Our target is an LTXXQ motif family protein from Flavobacteriaceae. The site is a largely helical surface mixing charged, polar and hydrophobic side chains, flanked by a loop near the N terminus.

Here is the target: MKQTILILITALISTVGFSQNRDDHHEKIKTLKVAYITEKLNLTQTEAQKFWPIYNTFEDSYDALRDASSAKRKNIDVDNLTENEAKILINEMRELSNKRHQLFQKYMTDLLTVLPAKKVVLLKKVEDDFKRKMFEEYKNRHKKSKKTP

And here is our starting nanobody: QVQLVESGGGLVQAGGSLRLSCAASGRTSSILLMGWYRQAPGKQRELVAAILDEGDRGYGDFVKGRFTISRGNAKNTVYLQMNSLSVEDTAVYYCAAVAAVPKPGDPGRTYINIYWGQGTQVTVSS

Structure prediction before any mutation:
Amino acid sequence: MKQTILILITALISTVGFSQNRDDHHEKIKTLKVAYITEKLNLTQTEAQKFWPIYNTFEDSYDALRDASSAKRKNIDVDNLTENEAKILINEMRELSNKRHQLFQKYMTDLLTVLPAKKVVLLKKVEDDFKRKMFEEYKNRHKKSKKTP
Amino acid sequence: QVQLVESGGGLVQAGGSLRLSCAASGRTSSILLMGWYRQAPGKQRELVAAILDEGDRGYGDFVKGRFTISRGNAKNTVYLQMNSLSVEDTAVYYCAAVAAVPKPGDPGRTYINIYWGQGTQVTVSS
Repeated sequence: MKQTILILITALISTVGFSQNRDDHHEKIKTLKVAYITEKLNLTQTEAQKFWPIYNTFEDSYDALRDASSAKRKNIDVDNLTENEAKILINEMRELSNKRHQLFQKYMTDLLTVLPAKKVVLLKKVEDDFKRKMFEEYKNRHKKSKKTP
Repeated sequence: QVQLVESGGGLVQAGGSLRLSCAASGRTSSILLMGWYRQAPGKQRELVAAILDEGDRGYGDFVKGRFTISRGNAKNTVYLQMNSLSVEDTAVYYCAAVAAVPKPGDPGRTYINIYWGQGTQVTVSS
């Protein structure tokens, strides 16, 4: 398991060179993530088929909120805000926080309809483990290390 | 949707070899990774080998150079050559495909899902 992920991660890092294919890279990372989480949560065939649409829908919705918020903030000149403009910005920040909370509540509710609670709790750990493995591989490839086997 | 059909399982003596085959059908152009998982009774399912669409391969630590994953000419068939088999390799082996699936109502967006075959039994006798 550990070596399988490491070899695939290494292959992805090796193709990144001068790549402007960030969408391809994200898709391949998501592909490895699917394979990893499916294994580490010991998802049955039925569980996986119901789980992944829920997981993907949550990620899409969360990303959409982030992207909409970022687009609004791009044109803000913080050094020249009026008091009223600042109050409006604060209210938008509070609304975003509410929307993310509501999204997470629905996500937890949906996950509990298809997975045992123990697997839902374990999901966070497995996600963190995957991120750590990706980061460690990135770090090892960017160290000044031996180039020949 | 992707359908997967495994073949090649069976009974083999320790030290022996076996070749598993998996044929994919349906939306095969959306496949990003094909691979093999295995599950022994009372144990967790574990990833044995995987091959990415562009040909890069990976293996579980327990493989230790004994197994080789490869792809057929049409790229919708994968093989697992298993050599130097031991009793610990006894399990049901599942072919898997990880594929991009178009999101309903939003053809410019996809999500990633996984599909499995029915499994094929490999039994290694001592």

The structures and binding effects, however plausible, are computed and have not been measured. Numbering runs sequentially along each chain, not by an antibody scheme. We compare each candidate with the parent sequence, meaning the best design so far.

With I to V at position 114 in place, the target is predicted to be engaged far worse than by the parent sequence. This CDR3 isoleucine rests against target V34 and T38, and its backbone hydrogen-bonds to Q49. The variant yields no reliable pose, so we can only infer that valine, one carbon smaller, underfills the patch.

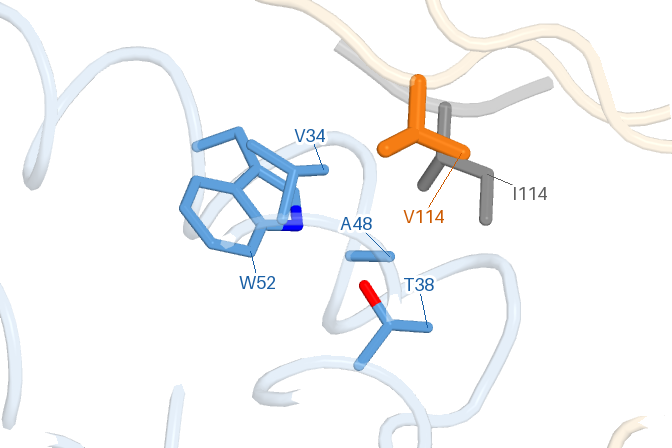
I to V at position 114, with the old side chain gray, the new one orange, and target V34, T38, A48 and W52 blue. Here and below, any dashes link polar atoms that lie close in one sampled model; the text goes by what most predictions agree on, which may be fewer bonds.

Now pair L to V at position 33 with R to E at position 109: predicted engagement wanes sharply. In the parent sequence, L33 touches target T31 and R109 forms a salt bridge with target D60. The variant cannot be placed with confidence. Glutamate could repel D60, but either swap may be responsible.

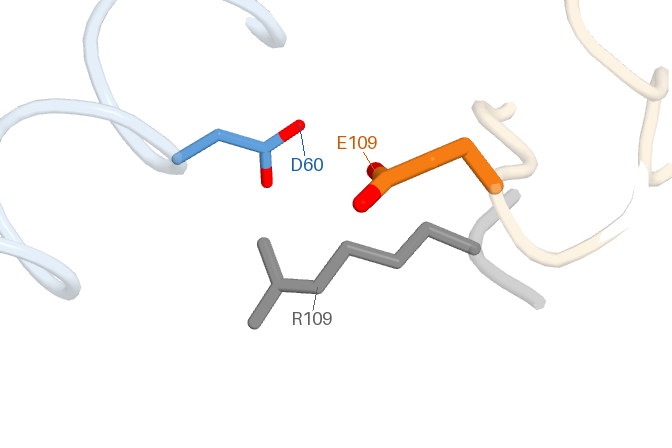
R to E at position 109 beside target D60, overlaid on the parent's pose.

The variant with Y to K at position 59 is modelled as a far weaker binder. Y59, in CDR2, hydrogen-bonds through its backbone to target T4. Lysine has the same backbone, so that contact doesn't explain why no dependable pose emerges.

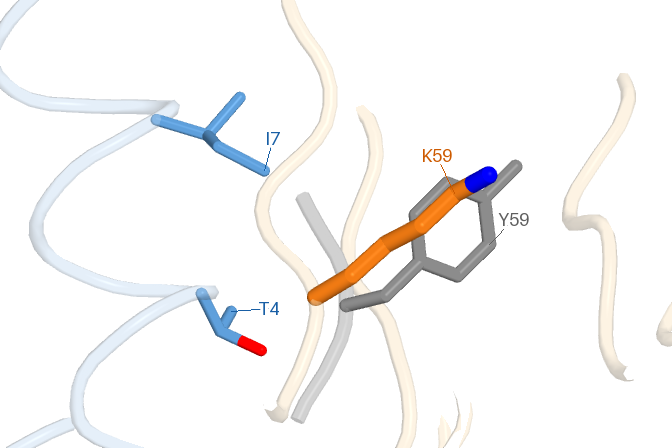
Y to K at position 59 near target T4 and I7, overlaid on the parent's pose.

With K to Y at position 103, the target is predicted to be engaged better. This CDR3 residue trades a salt bridge with target D60 for hydrogen bonds to the side chain and backbone of T57. Binder R109 already pairs with D60, so perhaps the second positive charge adds little. We carry Y103 forward.

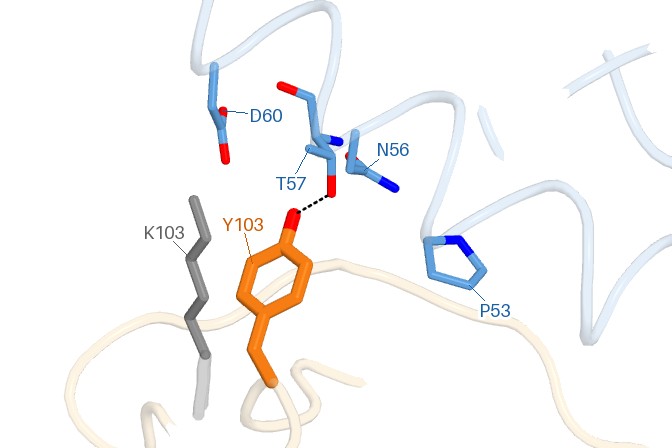
K to Y at position 103, with target P53, N56, T57 and D60.

After R to T at position 57, computed engagement persists about unchanged. The arginine only grazes target I7 and L8, and the threonine only grazes T10, which suggests a peripheral position. The parent sequence stays.

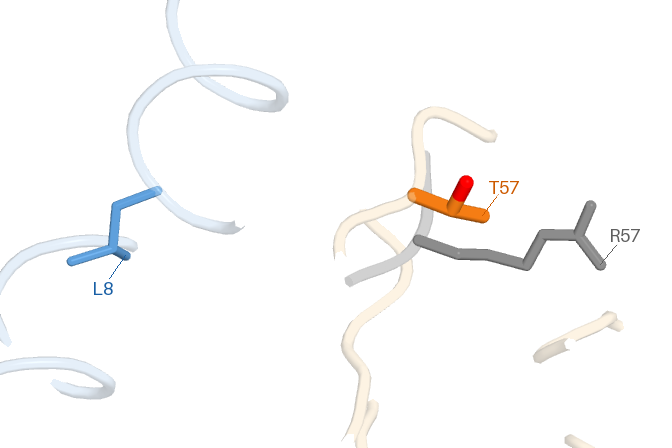
R to T at position 57 near target L8.

The variant with A to Y at position 100 is a stronger predicted binder. Alanine makes no consistent contact, whereas tyrosine lies against target E27 and hydrogen-bonds to it. That added reach from CDR3 seems to outweigh the contacts CDR2 loses with target L8 and T4. Y100 joins the parent sequence.

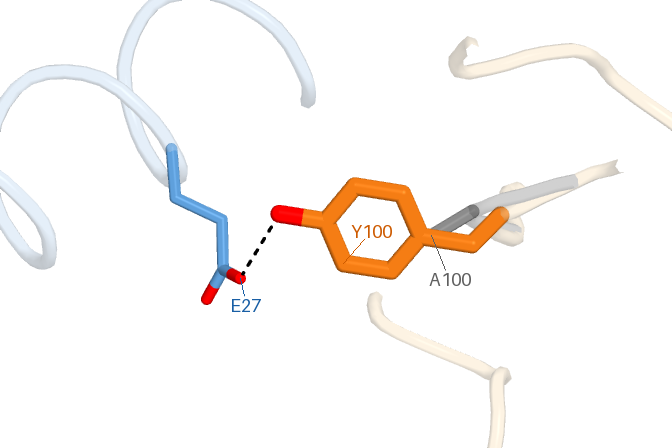
A to Y at position 100 beside target E27.

With Y to A at position 100 and N to F at position 113 together, predicted engagement is far worse. Alanine gives up the hydrogen bond to target E27. Phenylalanine lies against target Q49, W52 and P53, but cannot replace asparagine's hydrogen bond to the Q49 backbone. Both losses plausibly contribute.

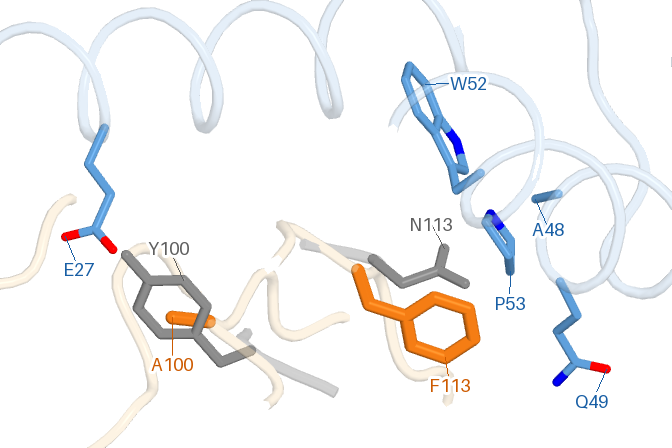
Y to A at position 100 and N to F at position 113, with target E27, Q49, W52 and P53.

Modelled engagement falls steeply after L to Y at position 32. Both versions of this CDR1 residue touch target E27 and T31, but binder Y103 loses its bond to the target's T57 backbone, and binder Y111 leaves target W52. The bulky ring may shift how the nanobody sits.

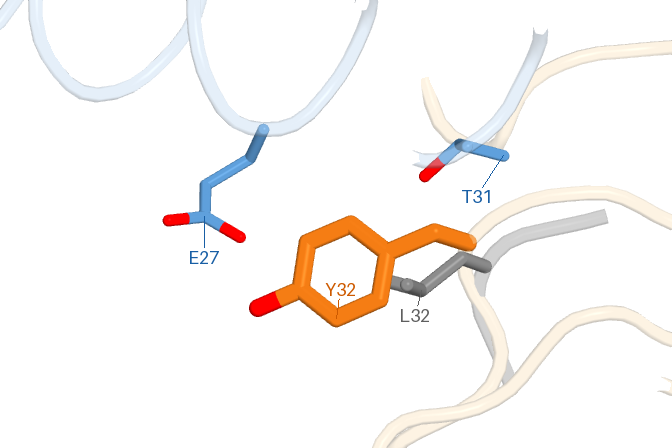
L to Y at position 32 against target E27 and T31.

The candidate with N to V at position 113 is expected to be a much weaker binder, and it has no trustworthy pose. Here position 113 changes alone. Asparagine touches target W52 while hydrogen-bonding to the Q49 backbone, and that bond, which neither valine nor phenylalanine can supply, probably matters.

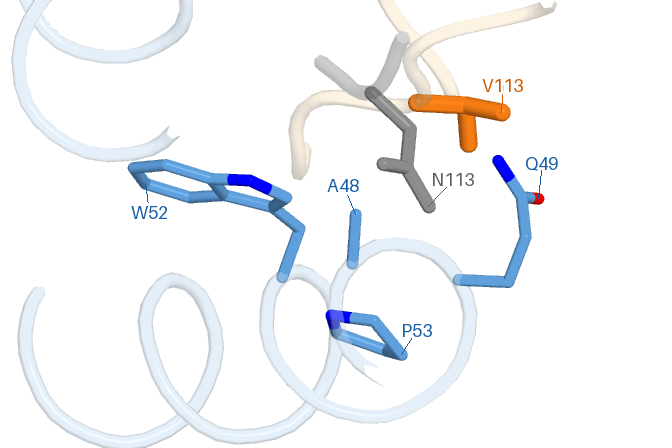
N to V at position 113 near target Q49 and W52, overlaid on the parent's pose.

With G to D at position 58 and R to N at position 109, the target is predicted to be engaged far worse. Aspartate presses against target T4 and L8, putting charge beside a hydrophobic stretch that glycine hardly reaches. Asparagine loses the salt bridge to target D60, and binder E54 loses its bridge to target K28. We can't divide the cost between the swaps.

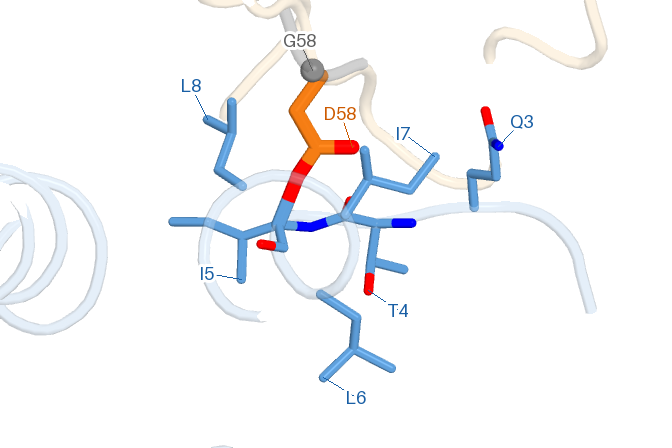
G to D at position 58 alongside target Q3 through L8.

Take L to K at position 32 with I to L at position 112, and predicted engagement intensifies. Lysine keeps the contacts with target E27 and T31 and adds a salt bridge to E27. Leucine stays against target K30 and moves from V34 to T31, giving up a backbone hydrogen bond to N56. The charge pair is an appealing explanation, but neither swap is tested alone. Both go forward.

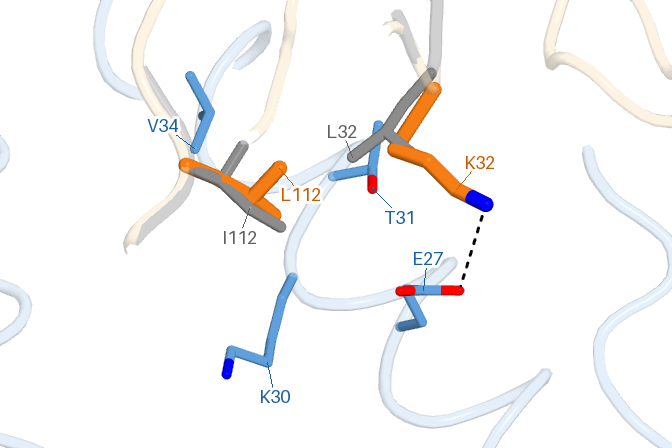
L to K at position 32 and I to L at position 112, with target E27, K30, T31 and V34.

The variant with E to D at position 54 is essentially no different in predicted binding. The shorter acid loses some packing against target K28 but keeps the salt bridge, so charge seems to count more than length. We keep E54.

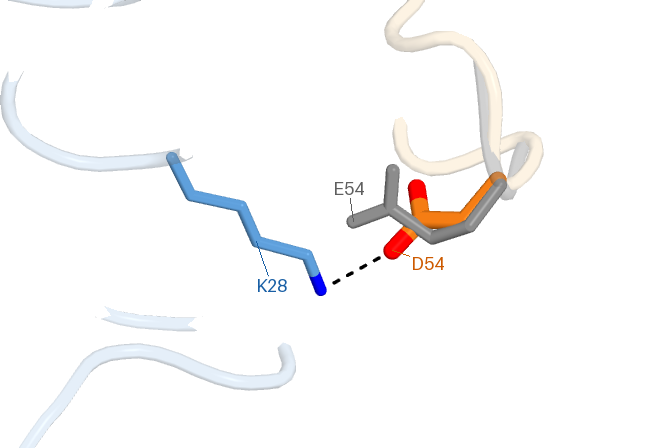
E to D at position 54 facing target K28.

With Y to W at position 111, modelled engagement is worse. Tyrosine lies across target W52, P53 and N56, while tryptophan touches N56 and T57. The larger ring apparently fits less well beside W52 and P53, both good partners for an aromatic face.

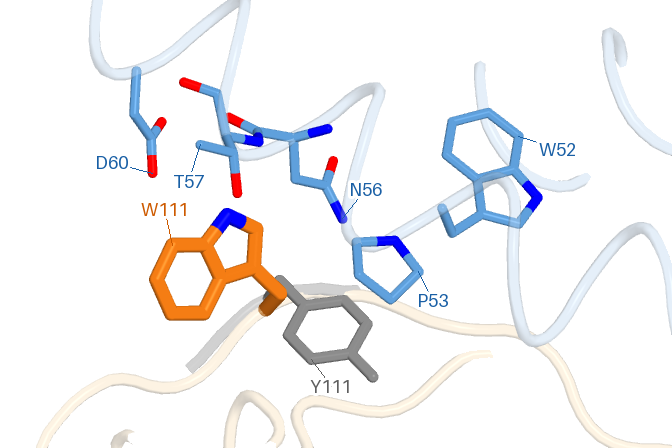
Y to W at position 111, with target W52, P53, N56 and T57.

Computed engagement drops sharply with L to I at position 33. Both isomers touch target T31, though binder K32 loses its packing against target E27. The contacts hardly explain so large an effect; branching close to the backbone may be awkward here.

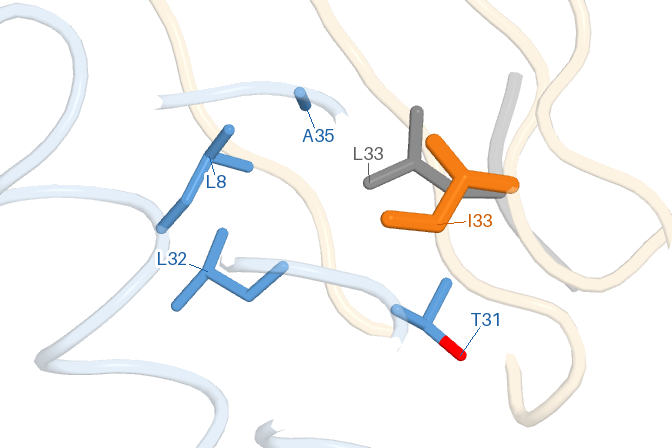
L to I at position 33 among target L8, T31, L32 and A35.

The candidate with L to H at position 33 is a far weaker predicted binder. Histidine only brushes target T31 and A35, and binder Y37 loses its hydrogen bond to the A35 backbone. Taken with isoleucine, this suggests the spot needs leucine's particular hydrophobic shape.

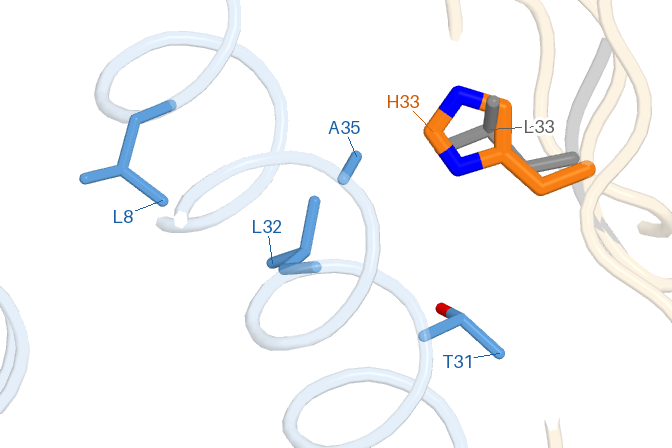
L to H at position 33 among target L8, T31, L32 and A35.

With Y to M at position 111 and L to S at position 112, we predict far worse engagement. Methionine keeps target P53 and N56 but loses W52. Serine gains a backbone hydrogen bond to target N56 but abandons K30 and T31. Binder Y100 and Y103 also lose their bonds to target E27 and T57, so the smaller side chains may together unsettle CDR3.

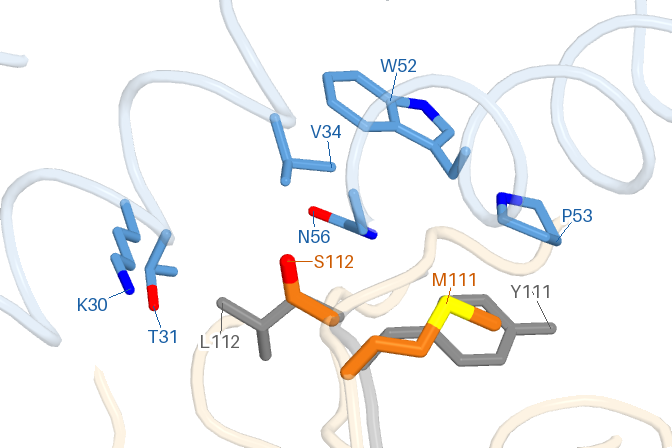
Y to M at position 111 and L to S at position 112, with target K30, T31, W52, P53 and N56.

After D to L at position 56 and G to L at position 58, modelled engagement holds about steady. Position 56 scarcely meets the target either way. Binder L58 gains contact with the target's L32, while binder K32 loses its salt bridge to target E27. Those changes may cancel, and the parent sequence stays.

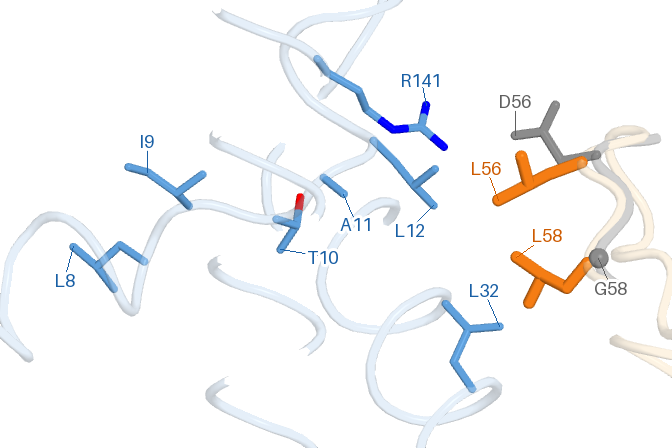
D to L at position 56 and G to L at position 58, with target L8, A11, L32 and R141.

The variant with V to H at position 98 and Y to V at position 111 is predicted to bind far more weakly, and gives no credible pose. In the parent sequence, V98 sits against target T31 and V34, and Y111 covers target W52, P53 and N56. Histidine might crowd the first patch, or valine underfill the second.

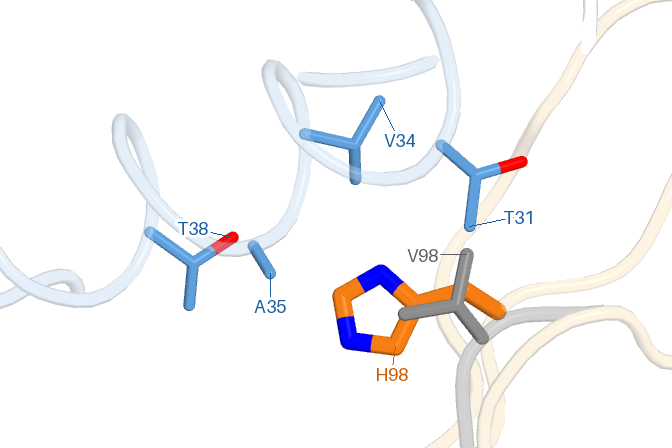
V to H at position 98, with target T31, V34, A35 and T38.

So the best design of the series carries K32, Y100, Y103 and L112. It is predicted to bind far better than the start, with a confidently modelled interface.

Here is its sequence: QVQLVESGGGLVQAGGSLRLSCAASGRTSSIKLMGWYRQAPGKQRELVAAILDEGDRGYGDFVKGRFTISRGNAKNTVYLQMNSLSVEDTAVYYCAAVAYVPYPGDPGRTYLNIYWGQGTQVTVSS

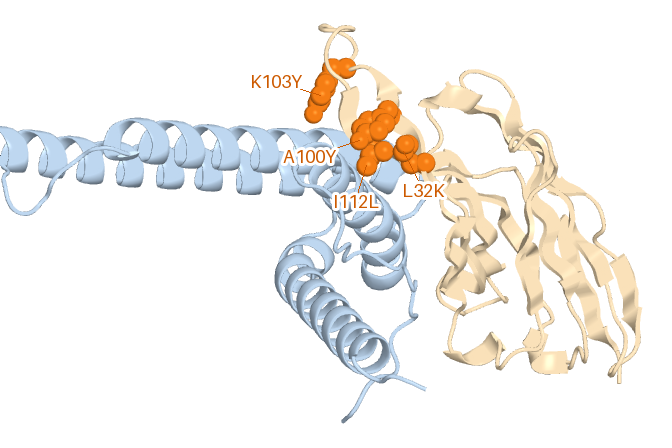
The whole complex, target pale blue and binder pale orange, with side chains that differ from the start as orange spheres.

What does this target want? The predictions favor an interface carried mainly by CDR3. They favor tyrosines at binder positions 100 and 103, hydrogen-bonding to target E27 and T57, and another at 111, lying against target W52 and P53. Aliphatic side chains at 98, 112 and 114 cover the target helix from K30 to T38, while asparagine at 113 bonds to the backbone of target Q49 and CDR1 offers leucine at 33 to target T31.

Around that core, they favor complementary charges: binder K32 with target E27, an acid at 54 with target K28, and R109 with target D60, though the cases for K32 and R109 rest on paired swaps. Positions 56 to 58 look more forgiving, with a question over aspartate at 58. The predictions argue against tyrosine at 32, isoleucine or histidine at 33, lysine at 59, tryptophan at 111, a hydrophobic residue at 113 and valine at 114. Against this surface, even a conservative swap can cost a great deal of predicted binding.